Editing a nanobody against an Amycolatopsis YcaO domain-containing protein

The target is a YcaO domain-containing protein from Amycolatopsis, possibly just one domain of it. The site is a set of strands and neighboring loops, where hydrophobic side chains lie among positively charged arginines. All structures and binding outcomes described here come from computation, not measurement.

Target sequence: MYMTTVALAATEGAPQRRLDSNLVVDLLWALAAPELGIQHLRVVTGPGRIRLVVFSVAADARSGALAGKSLCENAIRSAPQLRGWYVEPGAADRPVARSD

Starting nanobody: QVQLQESGGGLVQAGGSLRLSCAASGTFFSIFTPGWYRQAPGKERELVASITSGGSTNYADSVKGRFTISRDNAKNTVYLQMNSLKPEDTAVYYCAVSVWDDARDPDEWLYWGQGTQVTVSS

Here is the predicted structure of the unmutated complex.
Amino acid sequence: MYMTTVALAATEGAPQRRLDSNLVVDLLWALAAPELGIQHLRVVTGPGRIRLVVFSVAADARSGALAGKSLCENAIRSAPQLRGWYVEPGAADRPVARSD
Amino acid sequence: QVQLQESGGGLVQAGGSLRLSCAASGTFFSIFTPGWYRQAPGKERELVASITSGGSTNYADSVKGRFTISRDNAKNTVYLQMNSLKPEDTAVYYCAVSVWDDARDPDEWLYWGQGTQVTVSS
């Protein structure tokens, strides 16, 4: 099992609102395809930002990281609540760790 | 899952020193940003100090120059050296870890210890 992070940001022209973290969790679980292997999500929200910790069963660390990113990209395409958000490209502190 | 255990708290006279330790269980402690929060009775929890995975430190203004945070990744341990203690430093001190180097809100800290009491008498 792998622990990975994903960050979403609101586009500059959009209101810098804090989304409800429970709403985001529910939305992401509704869109989580079983093939992604996602086992657990931790979501933290703030003004104009969403940060996720994703726990997934994957063959390797890269596949685990892609699962979280793919889920978030699908959610942005599919959910009106995430209109005007985007997945931040790689950040310096995007840890990938094997968990028990 | 990461479990955090604080130690080193207690009663000390003003002007004295204490060293808090926080032992982490679990893998990959080196990728986390550990920090110390404190909470005095009737007050909100405040971030006292943090140290990133790259070793950069951050301190609350009220403790700068008196407190030093450090980490030992080989021992999965973070420390808070507290010098020149004041009665205003009396609080429960909590160890916590984040995966984000710029974590500021308590919600950004994933795992928390149970807390250790520090009491500074005049």

Residues are numbered sequentially along each chain, without an antibody numbering scheme. The starting binder uses two of its recognition loops. In CDR1, Thr27, Phe28, Ile31 and Phe32 meet target Met3 and the stretch from Pro95 to Arg98. In CDR3, Val99, Trp100 and Leu110 rest on the target's strands, while Asp102, Asp105 and Glu108 form salt bridges with target Arg49 or Arg51. Each trial is built on, and compared with, the best design so far, called the parent sequence.

Trial 1 makes the CDR3 edit D107Q, which ranks about level with the parent sequence and is not kept. Binder Asp107 only grazes target Arg42 and Val44. The neutral glutamine gains a backbone hydrogen bond to Arg42, but with no evident benefit.

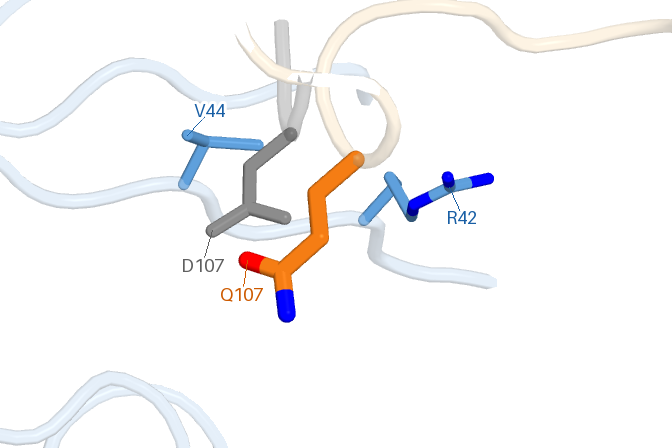
D107Q beside target Arg42 and Val44, with the old side chain in gray, the new one in orange and target residues in blue. These views use one predicted model apiece and draw its polar contacts as dashes; the text follows the consensus of the predictions, so the two can differ.

Trial 2, R104G in CDR3, leaves the prediction essentially unchanged, and the parent sequence stands. Removing a positive charge might seem helpful against an arginine-rich site, but neither arginine nor glycine makes a lasting target contact from this position.

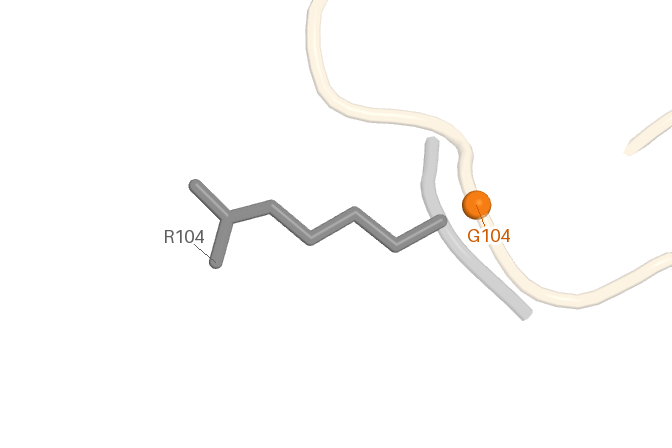
R104G, with no target residue near enough to draw.

Trial 3 combines W100D, R104G and Y111W in CDR3 and comes out ahead in the prediction, so all three are carried forward. Binder Trp100 lies against target Val44, Arg51 and Val53, whereas aspartate forms salt bridges with Arg49 and Arg51. Binder Tyr111 hardly reaches target Phe55, whereas the larger tryptophan covers Arg42, Val53 and Phe55. The pose shifts, bringing binder Phe32 onto target Thr5 and Val53 while some other contacts with Arg42 and Arg51 are lost. Charge pairing and broader packing both plausibly help, though this trial cannot separate them.

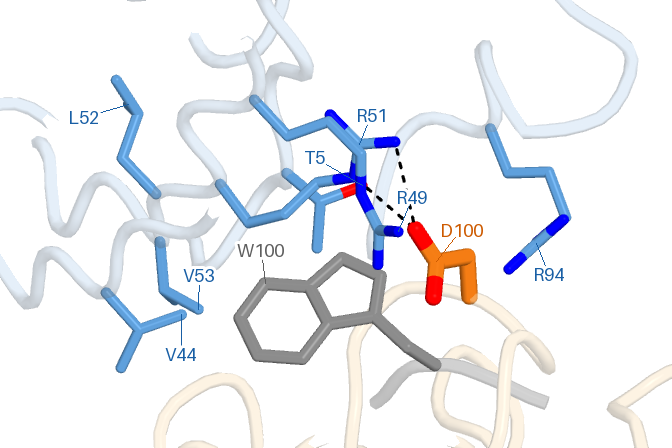
W100D among target residues including Arg49, Arg51 and Arg94.

Trial 4 pairs F28K with F32M in CDR1. The calculation shows no real preference, and neither edit is kept. Binder Lys28 touches target Ala97 as phenylalanine does, and binder Met32 holds target Met3 and Val53 but loses Thr5. Elsewhere, new packing may offset lost salt bridges.

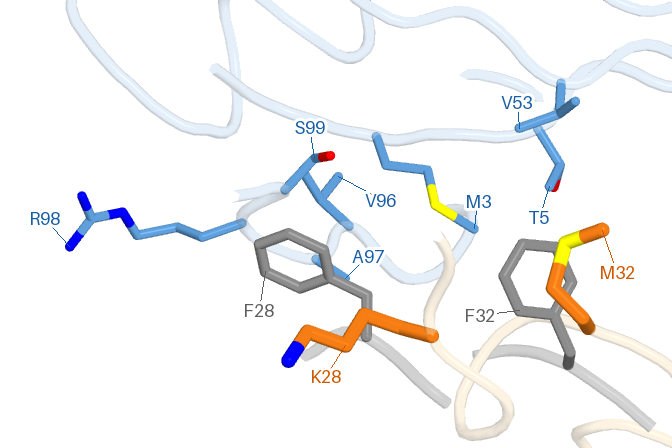
F28K and F32M with target residues including Met3, Thr5, Val53 and Ala97.

With A103S and D107Q in CDR3, trial 5 ranks better and becomes the parent sequence. Binder position 103 has no stable target contact before or after. Binder Gln107, however, lies along target Arg18 and hydrogen-bonds to it, where aspartate only brushes the surface. Since D107Q makes little difference in trial 1, its value may depend on the shifted pose, although the serine could also contribute.

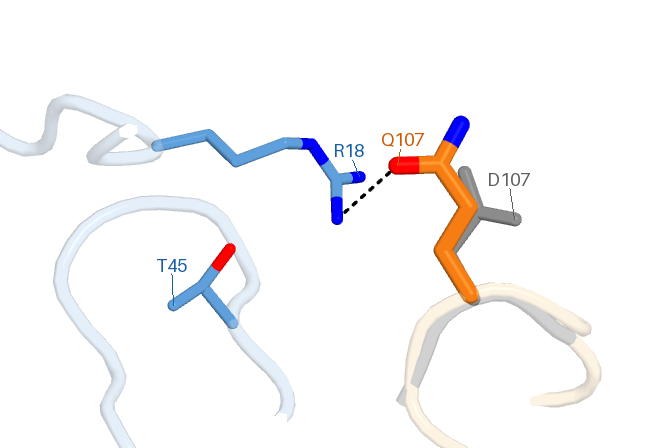
D107Q beside target Arg18 and Thr45.

Trial 6 makes F32M alone, and predicted binding is far weaker, so the edit is dropped. The ring of binder Phe32 spans target Met3, Thr5 and Val53, while methionine finds no settled contact here. A flat, rigid ring probably fills this patch more reliably than a flexible chain. The same edit is tolerated in trial 4, alongside F28K and in an earlier parent sequence, so its cost appears to depend on context.

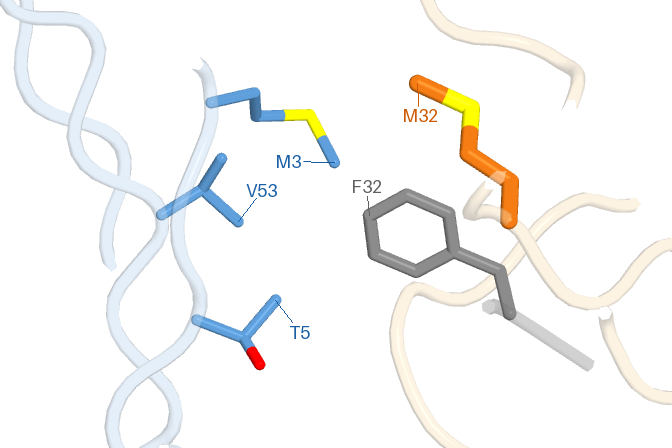
F32M beside target Met3, Thr5 and Val53.

Trial 7 introduces D100F, Q107D and W111Y, a set strongly disfavored by the calculation and not kept. Binder Phe100 still touches target Arg49 and Arg51 but cannot form salt bridges. Binder Asp107 gives up the hydrogen bond to target Arg18, and binder Tyr111 loses target Val53. Both polar and hydrophobic contacts suffer, so no single edit can take the blame.

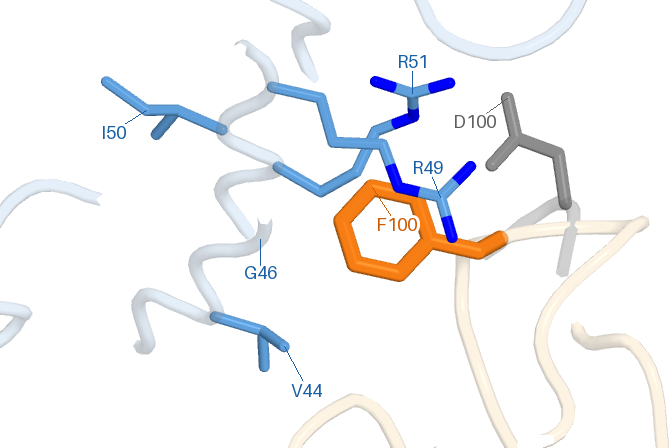
D100F with target residues including Val44, Arg49 and Arg51.

Trial 8, P34L in CDR1, is favored by the calculation and joins the parent sequence. Neither side chain makes a sustained contact with the target, although binder Phe28 gains packing against target Arg98. Proline restricts the backbone, so replacing it may let the loop settle differently. Direct contacts at the edited position do not explain the gain.

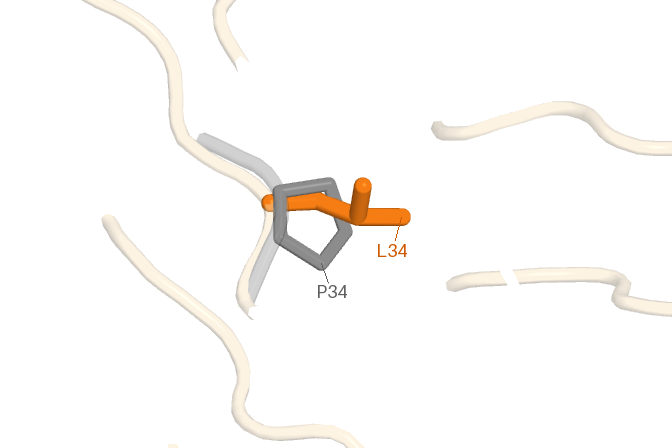
P34L, with no target residue close enough to show.

Trial 9 makes Q107L and L110I in CDR3, ranks far worse and is set aside. The variant cannot be placed reliably on the target, so only the old contacts offer clues. Leucine cannot reproduce the side-chain hydrogen bonding of binder Gln107 to target Arg18. Binder Leu110 fits against target Arg42, Val44 and Val53, with a backbone hydrogen bond to Arg42, and isoleucine, which branches nearer the backbone, may disturb that fit.

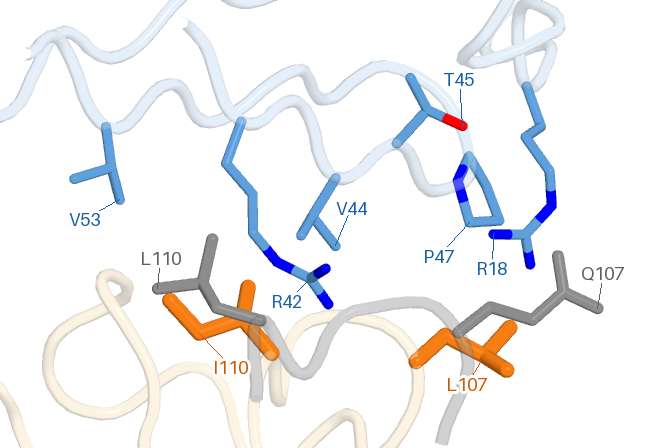
Q107L and L110I with target residues including Arg18, Arg42, Val44 and Val53.

In trial 10, G26Y, F28L and S103P together come out far behind in the prediction and are discarded. In CDR1, tyrosine loses the backbone hydrogen bond from binder Gly26 to target Ser99, and binder Leu28 keeps target Ala97 but not Arg98. Binder Pro103, like the serine, has no regular target contact, though it could constrain CDR3. Either loop might account for the loss.

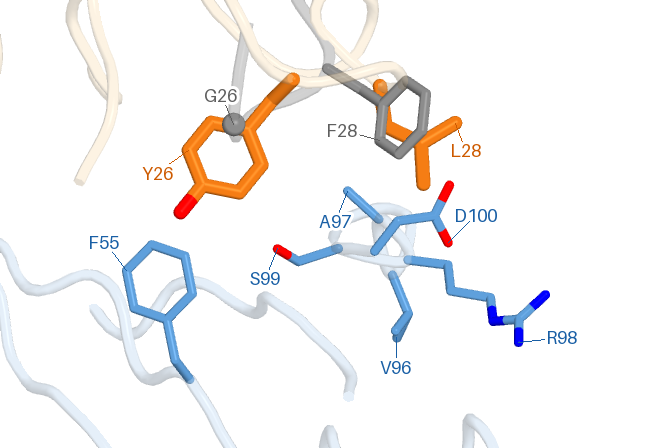
G26Y and F28L with target residues including Ala97, Arg98 and Ser99.

Trial 11 combines S103D, Q107D and W111Y. Predicted binding is much weaker, and the parent sequence stays. No dependable model of the complex emerges. The edits remove the glutamine that engages target Arg18 and the tryptophan that covers target Arg42, Val53 and Phe55, which may explain the result. Extra negative charge is evidently not enough, even at a site rich in arginine.

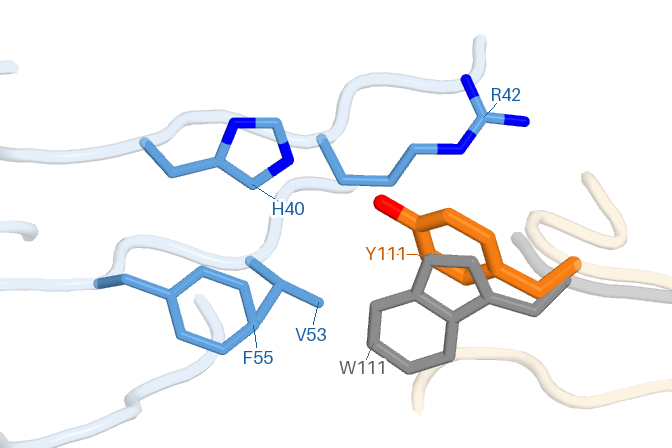
W111Y laid onto the earlier design's pose, beside target His40, Arg42, Val53 and Phe55.

Trial 12, with V99Y and Q107Y in CDR3, ranks worse and is not carried forward. Binder Tyr99 keeps valine's contacts with target Thr5 and Arg51 and adds hydrogen bonds to the backbone of Val6 and Leu52. Binder Tyr107, however, loses the hydrogen bond to target Arg18, and some CDR1 contacts slip. Local gains can apparently be outweighed across the wider interface.

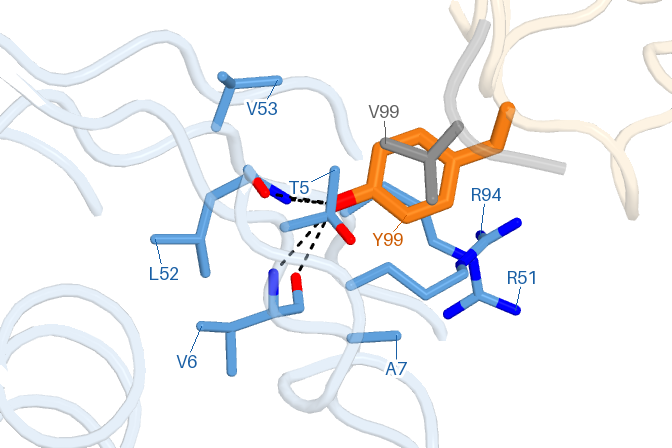
V99Y with target residues including Thr5, Val6, Arg51 and Leu52.

Trial 13 makes D100F and Q107D, and the calculation heavily disfavors the pair, so neither stays. In the current parent sequence, binder Asp100 forms salt bridges with target Arg51 and Arg94. Phenylalanine offers only packing against Thr5 and Arg51, and the pose moves. Binder Asp107 does form a salt bridge with target Arg18, but that does not rescue the design.

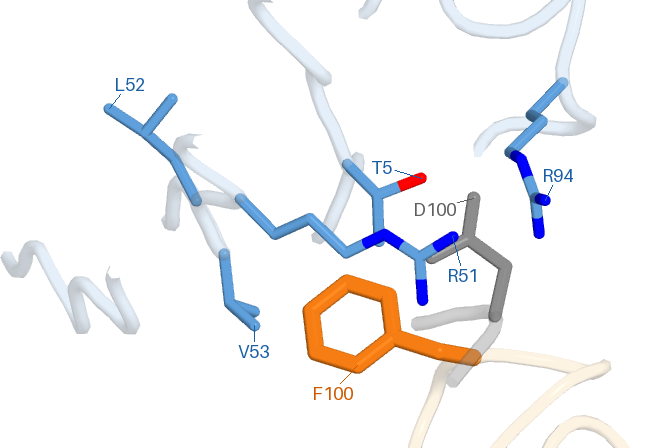
D100F with target residues including Thr5, Arg51 and Arg94.

Trial 14 makes the single edit D100Y, which ranks far worse and is dropped. Tyrosine rests against target Ala7 and Arg51 and hydrogen-bonds to the backbone of Val6, but the salt bridges disappear and the binder's CDR1 contacts rearrange. This trial isolates binder position 100, and suggests that a small acid suits these arginines much better than a bulky ring, despite the like charge of target Glu88 nearby.

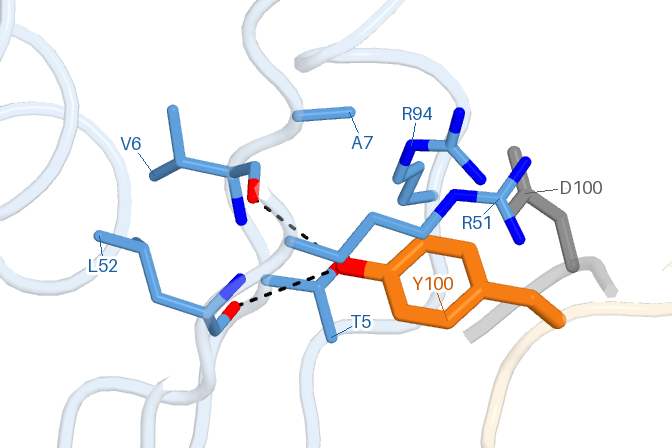
D100Y with target residues including Val6, Ala7, Arg51 and Arg94.

For V99Y with D100T in trial 15, predicted binding is far weaker, and the parent sequence is retained. The variant's placement is too uncertain to read contacts from. Threonine is close to aspartate in size but uncharged, so the result fits a need for charge beside target Arg51 and Arg94, although the bulk of binder Tyr99 may also matter.

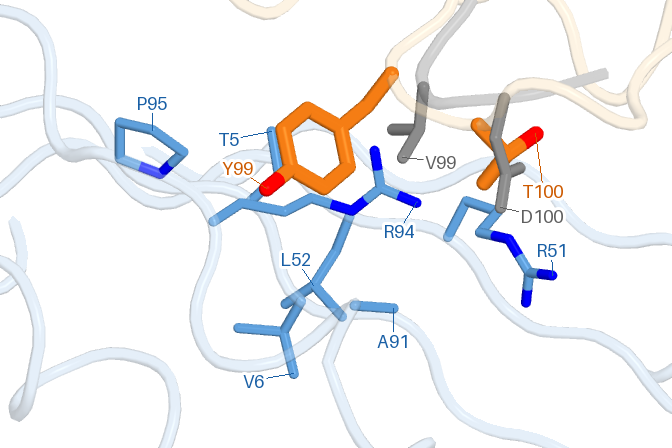
V99Y and D100T laid onto the earlier design's pose, with target residues including Thr5, Arg51 and Arg94.

Trial 16 makes W111Y alone and comes out behind in the prediction, so tryptophan stays. Tyrosine keeps target Arg42 but loses Val53 and Phe55, and some contacts elsewhere lapse. With no other edit involved, this supports a contribution from binder Trp111 itself, probably because its larger ring system spans the hydrophobic patch.

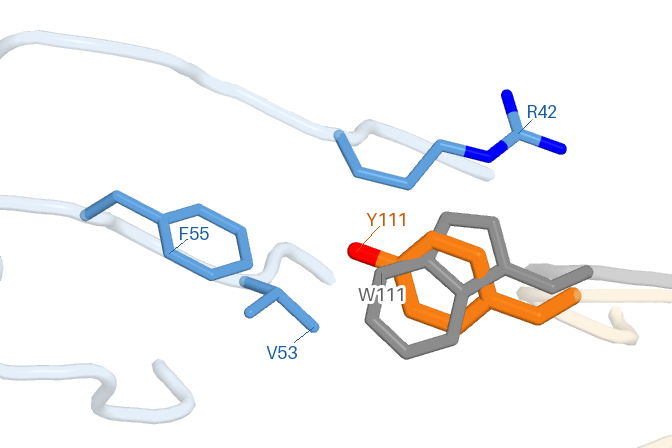
W111Y beside target Arg42, Val53 and Phe55.

The CDR1 edits G26L and F28L in trial 17 are disfavored by the calculation and left out. Binder Leu26 lacks glycine's backbone hydrogen bond to target Ser99 and merely skims Met3. Binder Leu28 keeps target Ala97 and trades Arg98 for Met3 and Val96. Glycine's flexibility and phenylalanine's reach may suit this target loop, but as in trial 10, their effects are not separated.

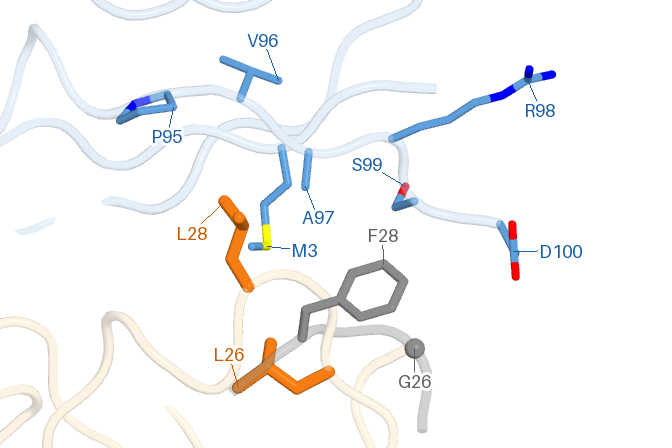
G26L and F28L with target residues including Met3, Val96, Ala97, Arg98 and Ser99.

Trial 18 pairs I31M in CDR1 with V99G in CDR3, ranks much worse and is not kept. The calculation settles on no trustworthy arrangement. Binder Ile31 has only marginal contacts in the parent sequence, whereas Val99 sits against target Thr5 and Arg51. Glycine removes that side chain and may loosen the loop beside binder Asp100, though a cost from methionine cannot be excluded.

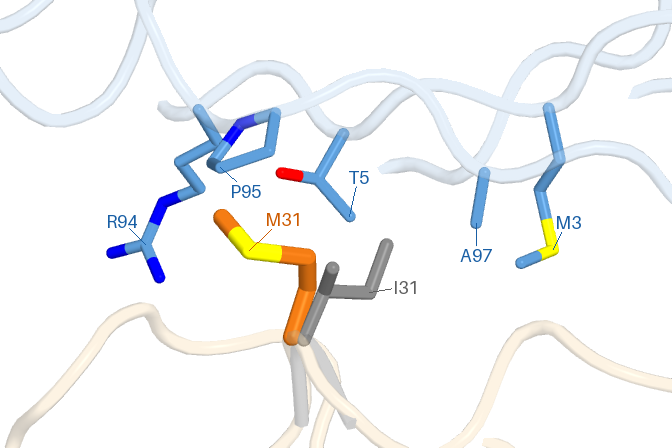
I31M laid onto the earlier design's pose, with target residues including Met3, Thr5, Pro95 and Ala97.

The best design overall is the one from trial 8, carrying P34L, W100D, A103S, R104G, D107Q and Y111W. It ranks far better than the starting nanobody, and its interface is predicted with confidence.

Final sequence: QVQLQESGGGLVQAGGSLRLSCAASGTFFSIFTLGWYRQAPGKERELVASITSGGSTNYADSVKGRFTISRDNAKNTVYLQMNSLKPEDTAVYYCAVSVDDDSGDPQEWLWWGQGTQVTVSS

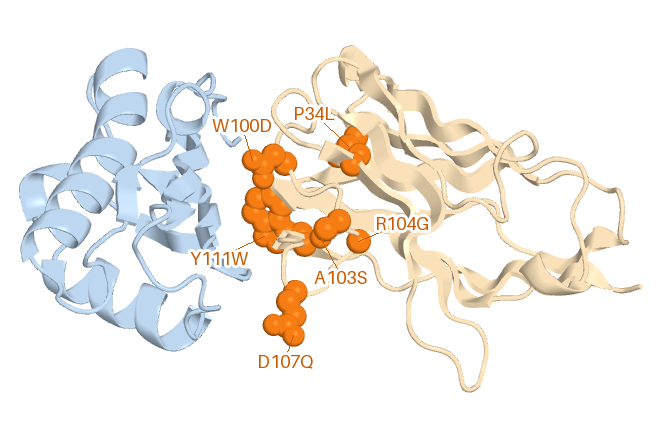
The whole final complex, with the target in pale blue, the binder in pale orange and side chains that differ from the start as orange spheres.

Against this target, the predictions favor well-placed polar groups for the arginines and broad side chains for the hydrophobic patches. Single edits give the clearest evidence: a small acid at binder position 100 facing target Arg51 and Arg94, tryptophan at 111 across target Arg42, Val53 and Phe55, and phenylalanine at 32 over target Met3, Thr5 and Val53. Leucine is also preferred to proline at binder position 34, apparently for indirect reasons.

Combined edits give less certain support for keeping binder Gln107 as a hydrogen-bonding partner for target Arg18, the aliphatic binder residues Val99 and Leu110 on the strands, and binder Gly26 and Phe28 along the target's terminal loop. Binder Asp105 and Glu108 pair with target Arg18 and Arg49 respectively, though no trial tests them. The predictions argue against putting an aromatic ring at binder position 100, shrinking the ring at 111, or trading established contacts for extra bulk or negative charge.